Researcher: The target is Hfq, a bacterial RNA-binding protein. Its site combines the N-terminal segment and adjoining helix with a strand and the tail near the C-terminus. The binder is an 89-residue minibinder.

Target sequence: MKSINLQDTFLNQLRKNSVFVTVFLLNGFQLKGTVKSYDNFTVLLLDAENKQHLIYKHAISTFVPAKQIEFLETEV

Starting binder: SNLNELYGQKLVAHFFRLDGKDAFILGSKKLGIFNVYVTDDDGKDWEIATIKVDGDDITLTFEDDADDEYKKRKDEIIKRFKEFLAIIQ

The predicted pose of the binder on its target:
Amino acid sequence: MKSINLQDTFLNQLRKNSVFVTVFLLNGFQLKGTVKSYDNFTVLLLDAENKQHLIYKHAISTFVPAKQIEFLETEV
Amino acid sequence: SNLNELYGQKLVAHFFRLDGKDAFILGSKKLGIFNVYVTDDDGKDWEIATIKVDGDDITLTFEDDADDEYKKRKDEIIKRFKEFLAIIQ
């Protein structure tokens, strides 16, 4: 079994390509926007009104990218 | 499983807790192929299982070298996966 940085790769692709996502939270709330930045504990989401939402990763259930946006191969 | 099958696909991700550790599922609804990972304290992701969906059939296959503590939790992983499927309809 080989370890990889796949979560980081996934989030970085969303950030790098400004992919619109729906973020489902554990409390049932939804946020929509693009990933502006992230670290080991948080994701910063920029919504369509240019408001920033700092979200702790442990509060996130699911990322759903928009249908028209494609995950591309990871660069370095 | 084969991560190359997921490259170039539109991917969805689900985050959950499994046996006190961070876990996530990454996959393609179009292909019906999802990989299950656990994240260690160093932030490294370890694939423990593959889930394949064919119509109503959900098949979970563990990696041979996945820790037995995760293999014992097959039903829990499938339950969390079904919750995930309901979200990404």

Modeller: All the structures and binding effects here are computed predictions, not measurements. The binder's first strand pairs with the target's backbone at S61 and F63, while side chains across its sheet cover the target helix at L6, Q7 and F10.

Researcher: What do the binder replacements L3K, Y7F and D45H do together?

Modeller: L3 rests on target L6, and Y7 on target F71. D45, in the fourth strand, hydrogen-bonds to the target's backbone at I4, L6 and Q7. Predicted affinity falls, so the starting design remains the running best. The variant cannot be placed reliably. Aspartate suits the exposed backbone amides at the start of a helix, so its loss may contribute.

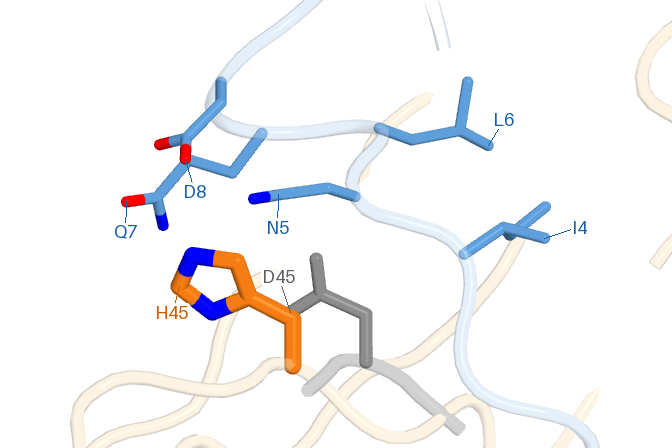
D45H near target I4, L6 and Q7, with the old side chain gray, the new one orange and target residues blue. Dashes in these pictures mark polar contacts in a single prediction; the discussion ignores those that don't recur across predictions.

Researcher: How about Y7K, V12T and F15L?

Modeller: Loop residue Y7 meets target F71. In the first strand, V12 lies against target V64, and F15 against target Q7 and F63. The combination is predicted to boost binding and becomes the running best. K7 only grazes target L72, T12 retains the V64 contact, and L15 touches target K57 and F63 with its backbone pairing intact. Leucine may fit better than a rigid ring, though this variant does not isolate it.

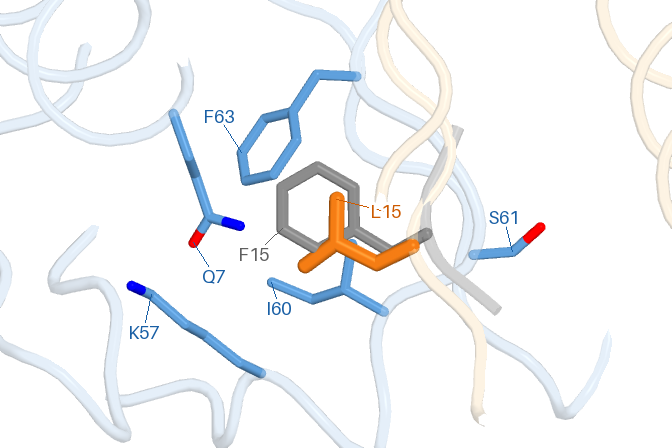
F15L among target Q7, K57, S61 and F63.

Researcher: And L15F with F84M?

Modeller: L15 sits against target K57 and F63, and F84, in the binder's helix, against target T62. The predicted effect is negative, and neither is kept. F15 trades K57 for target Q7, and M84 has no lasting partner. Binder L3 also leaves target L6, and binder D22 loses its hydrogen bond to target H58. Either replacement could be responsible.

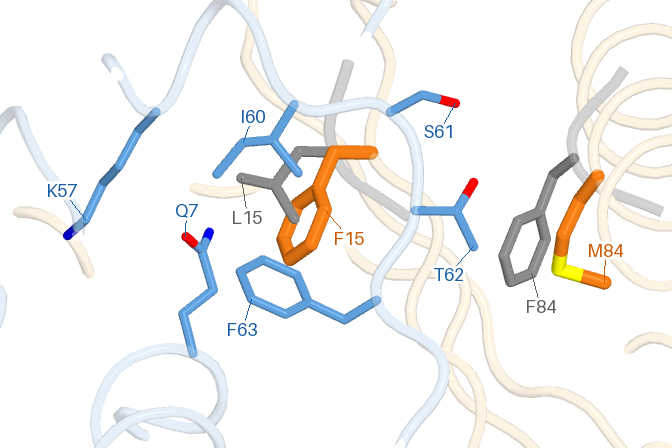
L15F and F84M with target Q7, K57, T62 and F63.

Researcher: What happens with K10G, A13S and E47Q?

Modeller: Loop residue K10 lies along target A66 and K67, first-strand A13 faces target F10 and F63, and fourth-strand E47 skims target M1. This is expected to be a much weaker binder and is dropped. No dependable arrangement of the complex emerges. A hydroxyl may be poorly accommodated beside the aromatic rings, and glycine may loosen the loop.

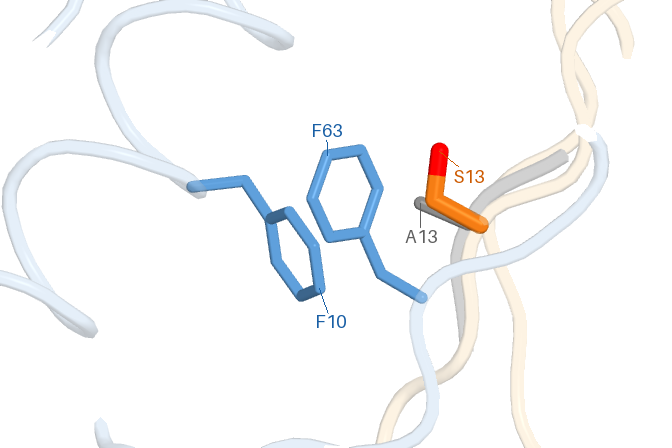
A13S beside target F10 and F63.

Researcher: What about Q9Y with F84M?

Modeller: Q9, in the loop, brushes target Q68 and I69, while F84 rests on target T62. Predicted affinity rises, making this the running best. Y9 stays peripheral and M84 makes no stable contact. Binder K10 picks up target P65, while binder H14 loses a hydrogen bond to target S61. These contacts do not readily explain the gain, but the ring at 84 appears dispensable.

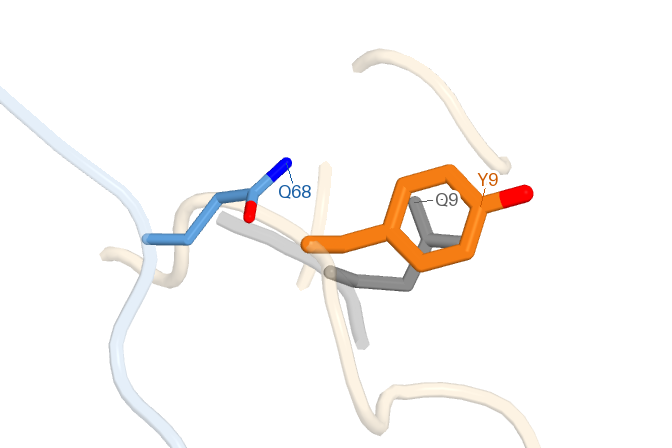
Q9Y near target Q68.

Researcher: How do T12H, H14K and L26I fare?

Modeller: T12 touches target V64, and H14, on the same strand, hydrogen-bonds to target T62 and the S61 backbone. Second-strand L26 covers target L6 and F10. The set is predicted to diminish binding greatly and is discarded. H12 still meets V64, but K14 bonds only to S61, and I26 loses L6. Both losses plausibly matter, even though binder Y37 gains target I4.

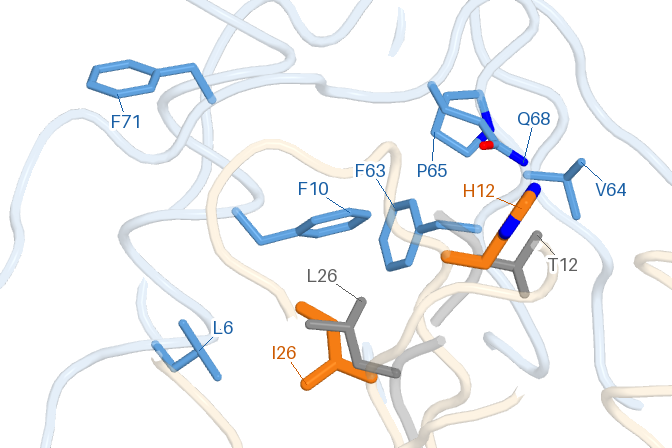
T12H and L26I with target L6, F10 and V64.

Researcher: And L11I, F24R and L26R?

Modeller: Loop residue L11 leans on target F71, while F24 and L26 in the second strand together cover target L6, Q7 and F10. Predicted affinity falls sharply, so the running best stands. The new contacts are too uncertain to describe. A likely cost is putting charged arginines against a largely hydrophobic helix face.

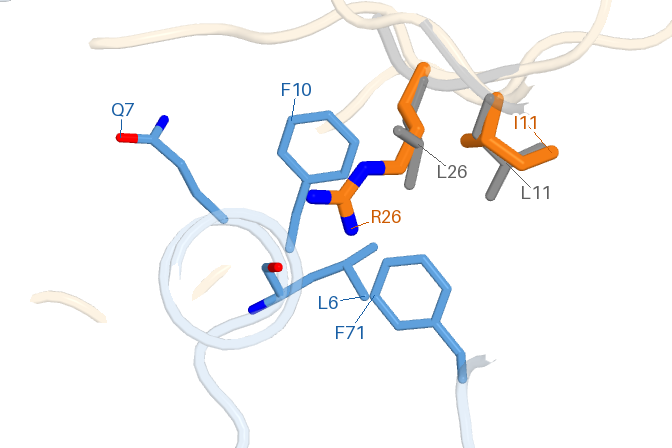
L11I and L26R, laid onto the earlier design's pose, near target L6, F10 and F71.

Researcher: What comes of K7R, D22A and F24M?

Modeller: K7 now grazes target F71, second-strand D22 is just within reach of target H58, and F24 presses on target L6 and Q7. The variant is predicted to be harmful and is set aside. R7 remains marginal, A22 has no consistent partner, and M24 holds only L6. A flat ring may cover the helix better, and new contacts from binder K10 and L15 apparently do not compensate.

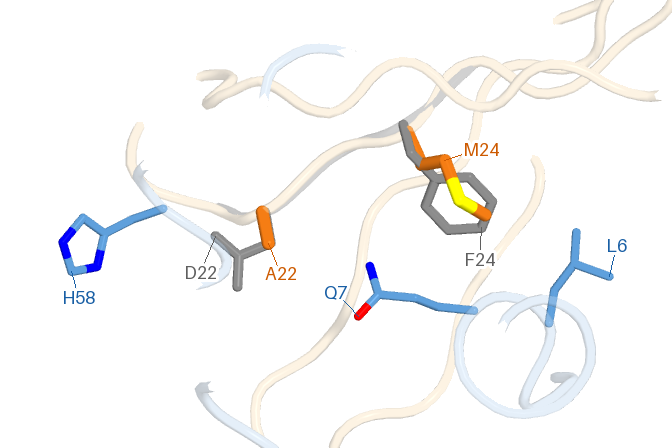
F24M and D22A near target L6, Q7 and H58.

Researcher: What about G8Q, A13Q and D45S?

Modeller: In the loop, G8's backbone bonds to target Q68. A13 meets target F10 and F63, and D45 bonds to the target's backbone at L6 and Q7. The predicted effect is strongly negative, and nothing carries forward. The binder's placement is unresolved. A polar amide beside the aromatic rings, a missing carboxylate and lost glycine flexibility are all possible causes.

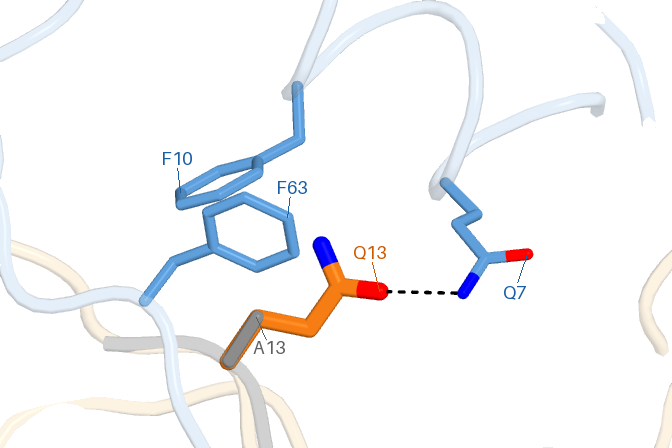
A13Q with target Q7, F10 and F63.

Researcher: And A13M alone?

Modeller: Alanine offers just a methyl group to target F10 and F63, while its backbone pairs with F63. This replacement is predicted to boost binding greatly and joins the running best. M13 keeps those contacts and reaches target Q7, and binder L15 now rests on target I60. The long, flexible, nonpolar side chain probably fills space that alanine leaves between the target's helix and strand.

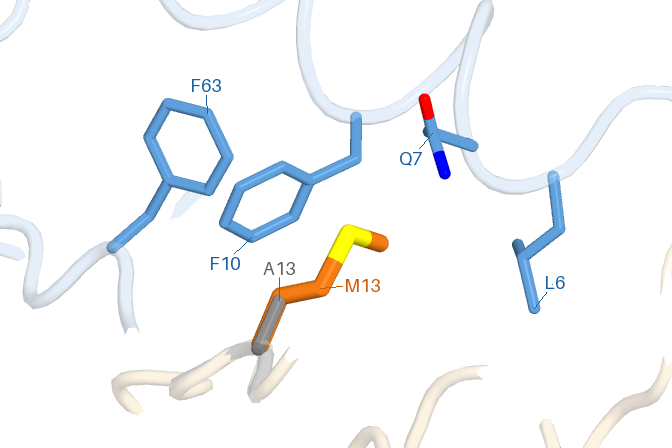
A13M among target L6, Q7, F10 and F63.

Researcher: What do L3D, R17E and L26F do?

Modeller: L3 touches target L6, first-strand R17 skims target H58, and L26 contacts target L6, F10 and F71. Predicted affinity falls steeply, and the variant is dropped. D3 leaves L6 and only brushes target E75, E17 finds no steady partner, and F26 keeps leucine's neighbours. Lost hydrophobic cover, added negative charge or crowding by the ring could each contribute.

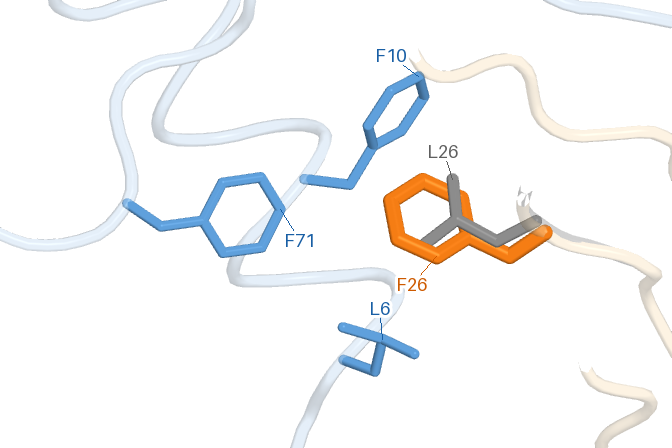
L26F beside target L6, F10 and F71.

Researcher: How does L15Q fare?

Modeller: L15 nestles against target I60 and F63 and pairs with the S61 backbone. The variant is expected to be a far weaker binder, so leucine stays. Q15 keeps the pairing but exchanges the packing for hydrogen bonds to the target's backbone at K57 and I60. Binder T39 and D45 also gain bonds to target Q7. Such bonds must repay the cost of shedding water, and here they seem a poor substitute for nonpolar packing.

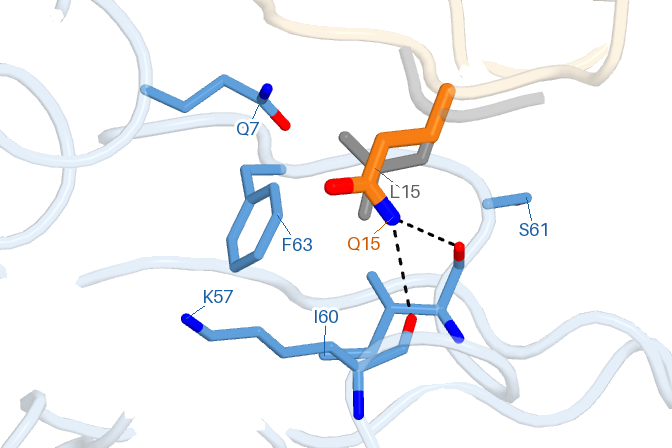
L15Q with target K57, I60, S61 and F63.

Researcher: And Y9K, H14R and W46Y?

Modeller: Y9 lightly touches target Q68 and I69, H14 bonds to target S61 and T62, and fourth-strand W46 spreads over target M1, K2 and S3. The set is predicted to be very harmful and is not kept. K9 remains peripheral, R14 engages S61 but loses T62, and Y46 has no persistent contact. Losing either histidine's bonding geometry or tryptophan's broad surface could account for it.

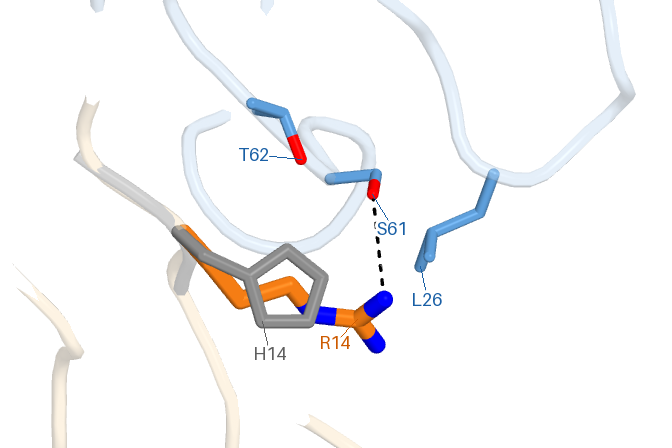
H14R near target L26, S61 and T62.

Researcher: What about L11E, T12F and L26F?

Modeller: L11 rests on target F71, T12 lies loosely along target T62 to P65, and L26 meets target L6, F10 and F71. These are predicted to diminish binding, leaving the running best unchanged. E11 loses F71, F12 settles on target V64, and F26 keeps the same partners. Binder L3 and K10 lose packing too. A charge at 11 may disturb this hydrophobic cluster, though its effect is not isolated.

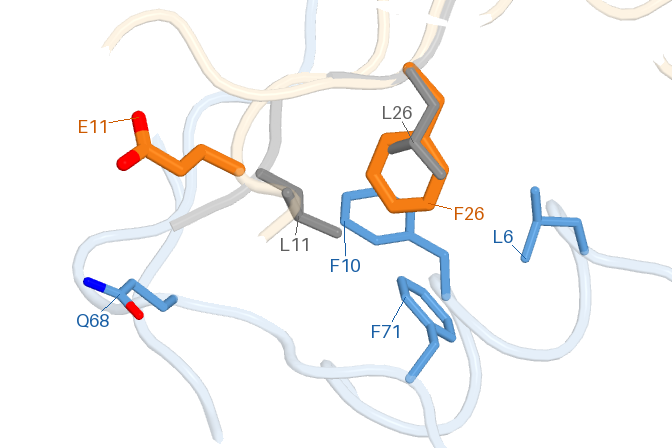
L26F and L11E with target L6, F10, Q68 and F71.

Researcher: What does L15F do by itself?

Modeller: L15 contacts target I60 and F63. Predicted affinity falls substantially, so leucine is retained. F15 keeps both and adds target Q7, while binder I87 loses target T62. Since binder M13 also reaches Q7, the ring may crowd that space and shift the binder. Together with the glutamine result, this suggests that both shape and hydrophobicity matter at 15.

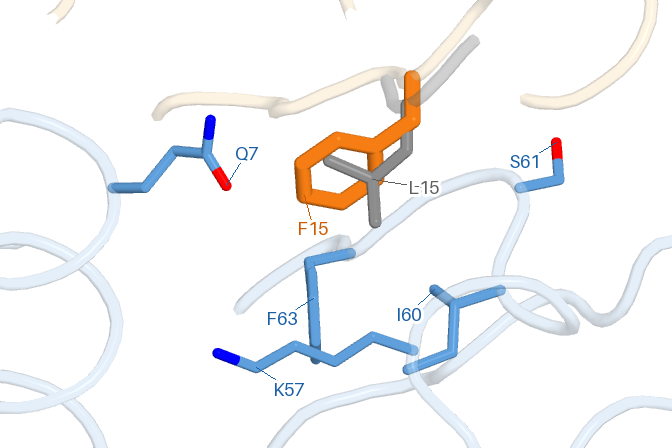
L15F among target Q7, I60, S61 and F63.

Researcher: And D45L?

Modeller: D45 pairs backbone to backbone with target I4, bonds to the backbone of L6 and Q7, and touches L6. The predicted effect is strongly negative, and aspartate stays. L45 still touches L6, but those hydrogen bonds vanish, and binder W46 loses target K2. This supports the idea that the carboxylate caps the start of the target helix, which leucine cannot do.

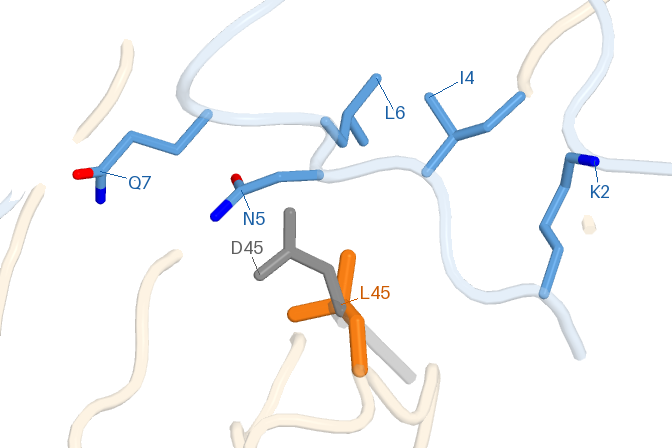
D45L near target K2, I4, L6 and Q7.

Researcher: What about K44G?

Modeller: K44, in the fourth strand, only skirts target S3, I4 and N5. The replacement is predicted to be harmless, with binding about unchanged, and is not adopted. G44 has the same faint contacts, suggesting that the lysine side chain contributes little.

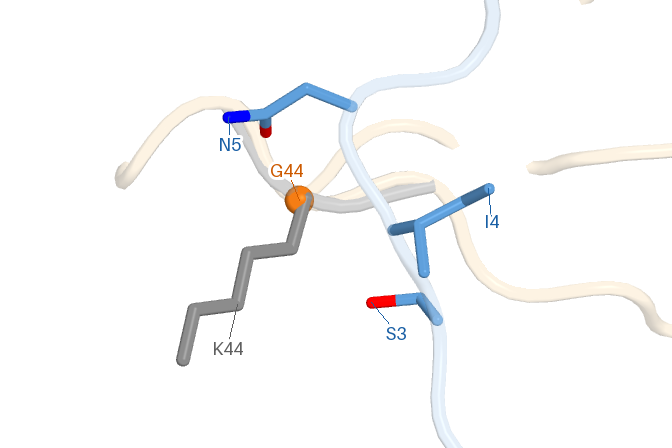
K44G beside target S3, I4 and N5.

Researcher: Which design is best overall?

Modeller: The one carrying Y7K, Q9Y, V12T, A13M, F15L and F84M. It is expected to be a much stronger binder than the starting design, and its interface is predicted with confidence.

Final binder: SNLNELKGYKLTMHLFRLDGKDAFILGSKKLGIFNVYVTDDDGKDWEIATIKVDGDDITLTFEDDADDEYKKRKDEIIKRFKEMLAIIQ

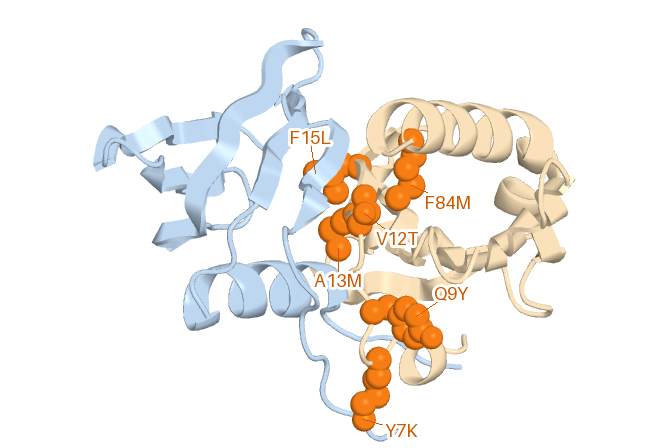
The whole final complex, with the target pale blue, the binder pale orange and side chains that differ from the start as orange spheres.

Researcher: What does this target want from a binder?

Modeller: The predictions favor a strand paired with target S61 and F63, carrying methionine at binder position 13 against target F10 and F63, and leucine at 15 against target I60 and F63. They also favor aspartate at 45 to hold the start of the target helix. Single replacements support each of these choices.

Less directly, combined replacements favor keeping binder H14 for hydrogen bonds along the target strand, W46 over the target's N-terminus, and L3, L11, F24 and L26 as hydrophobic cover for target L6, F10 and F71. Binder position 44 appears tolerant, and 84 need not be aromatic.

The predictions argue against glutamine or phenylalanine at 15 and against removing the carboxylate at 45. More tentatively, they disfavor polar side chains at 13 and charges within the hydrophobic cover.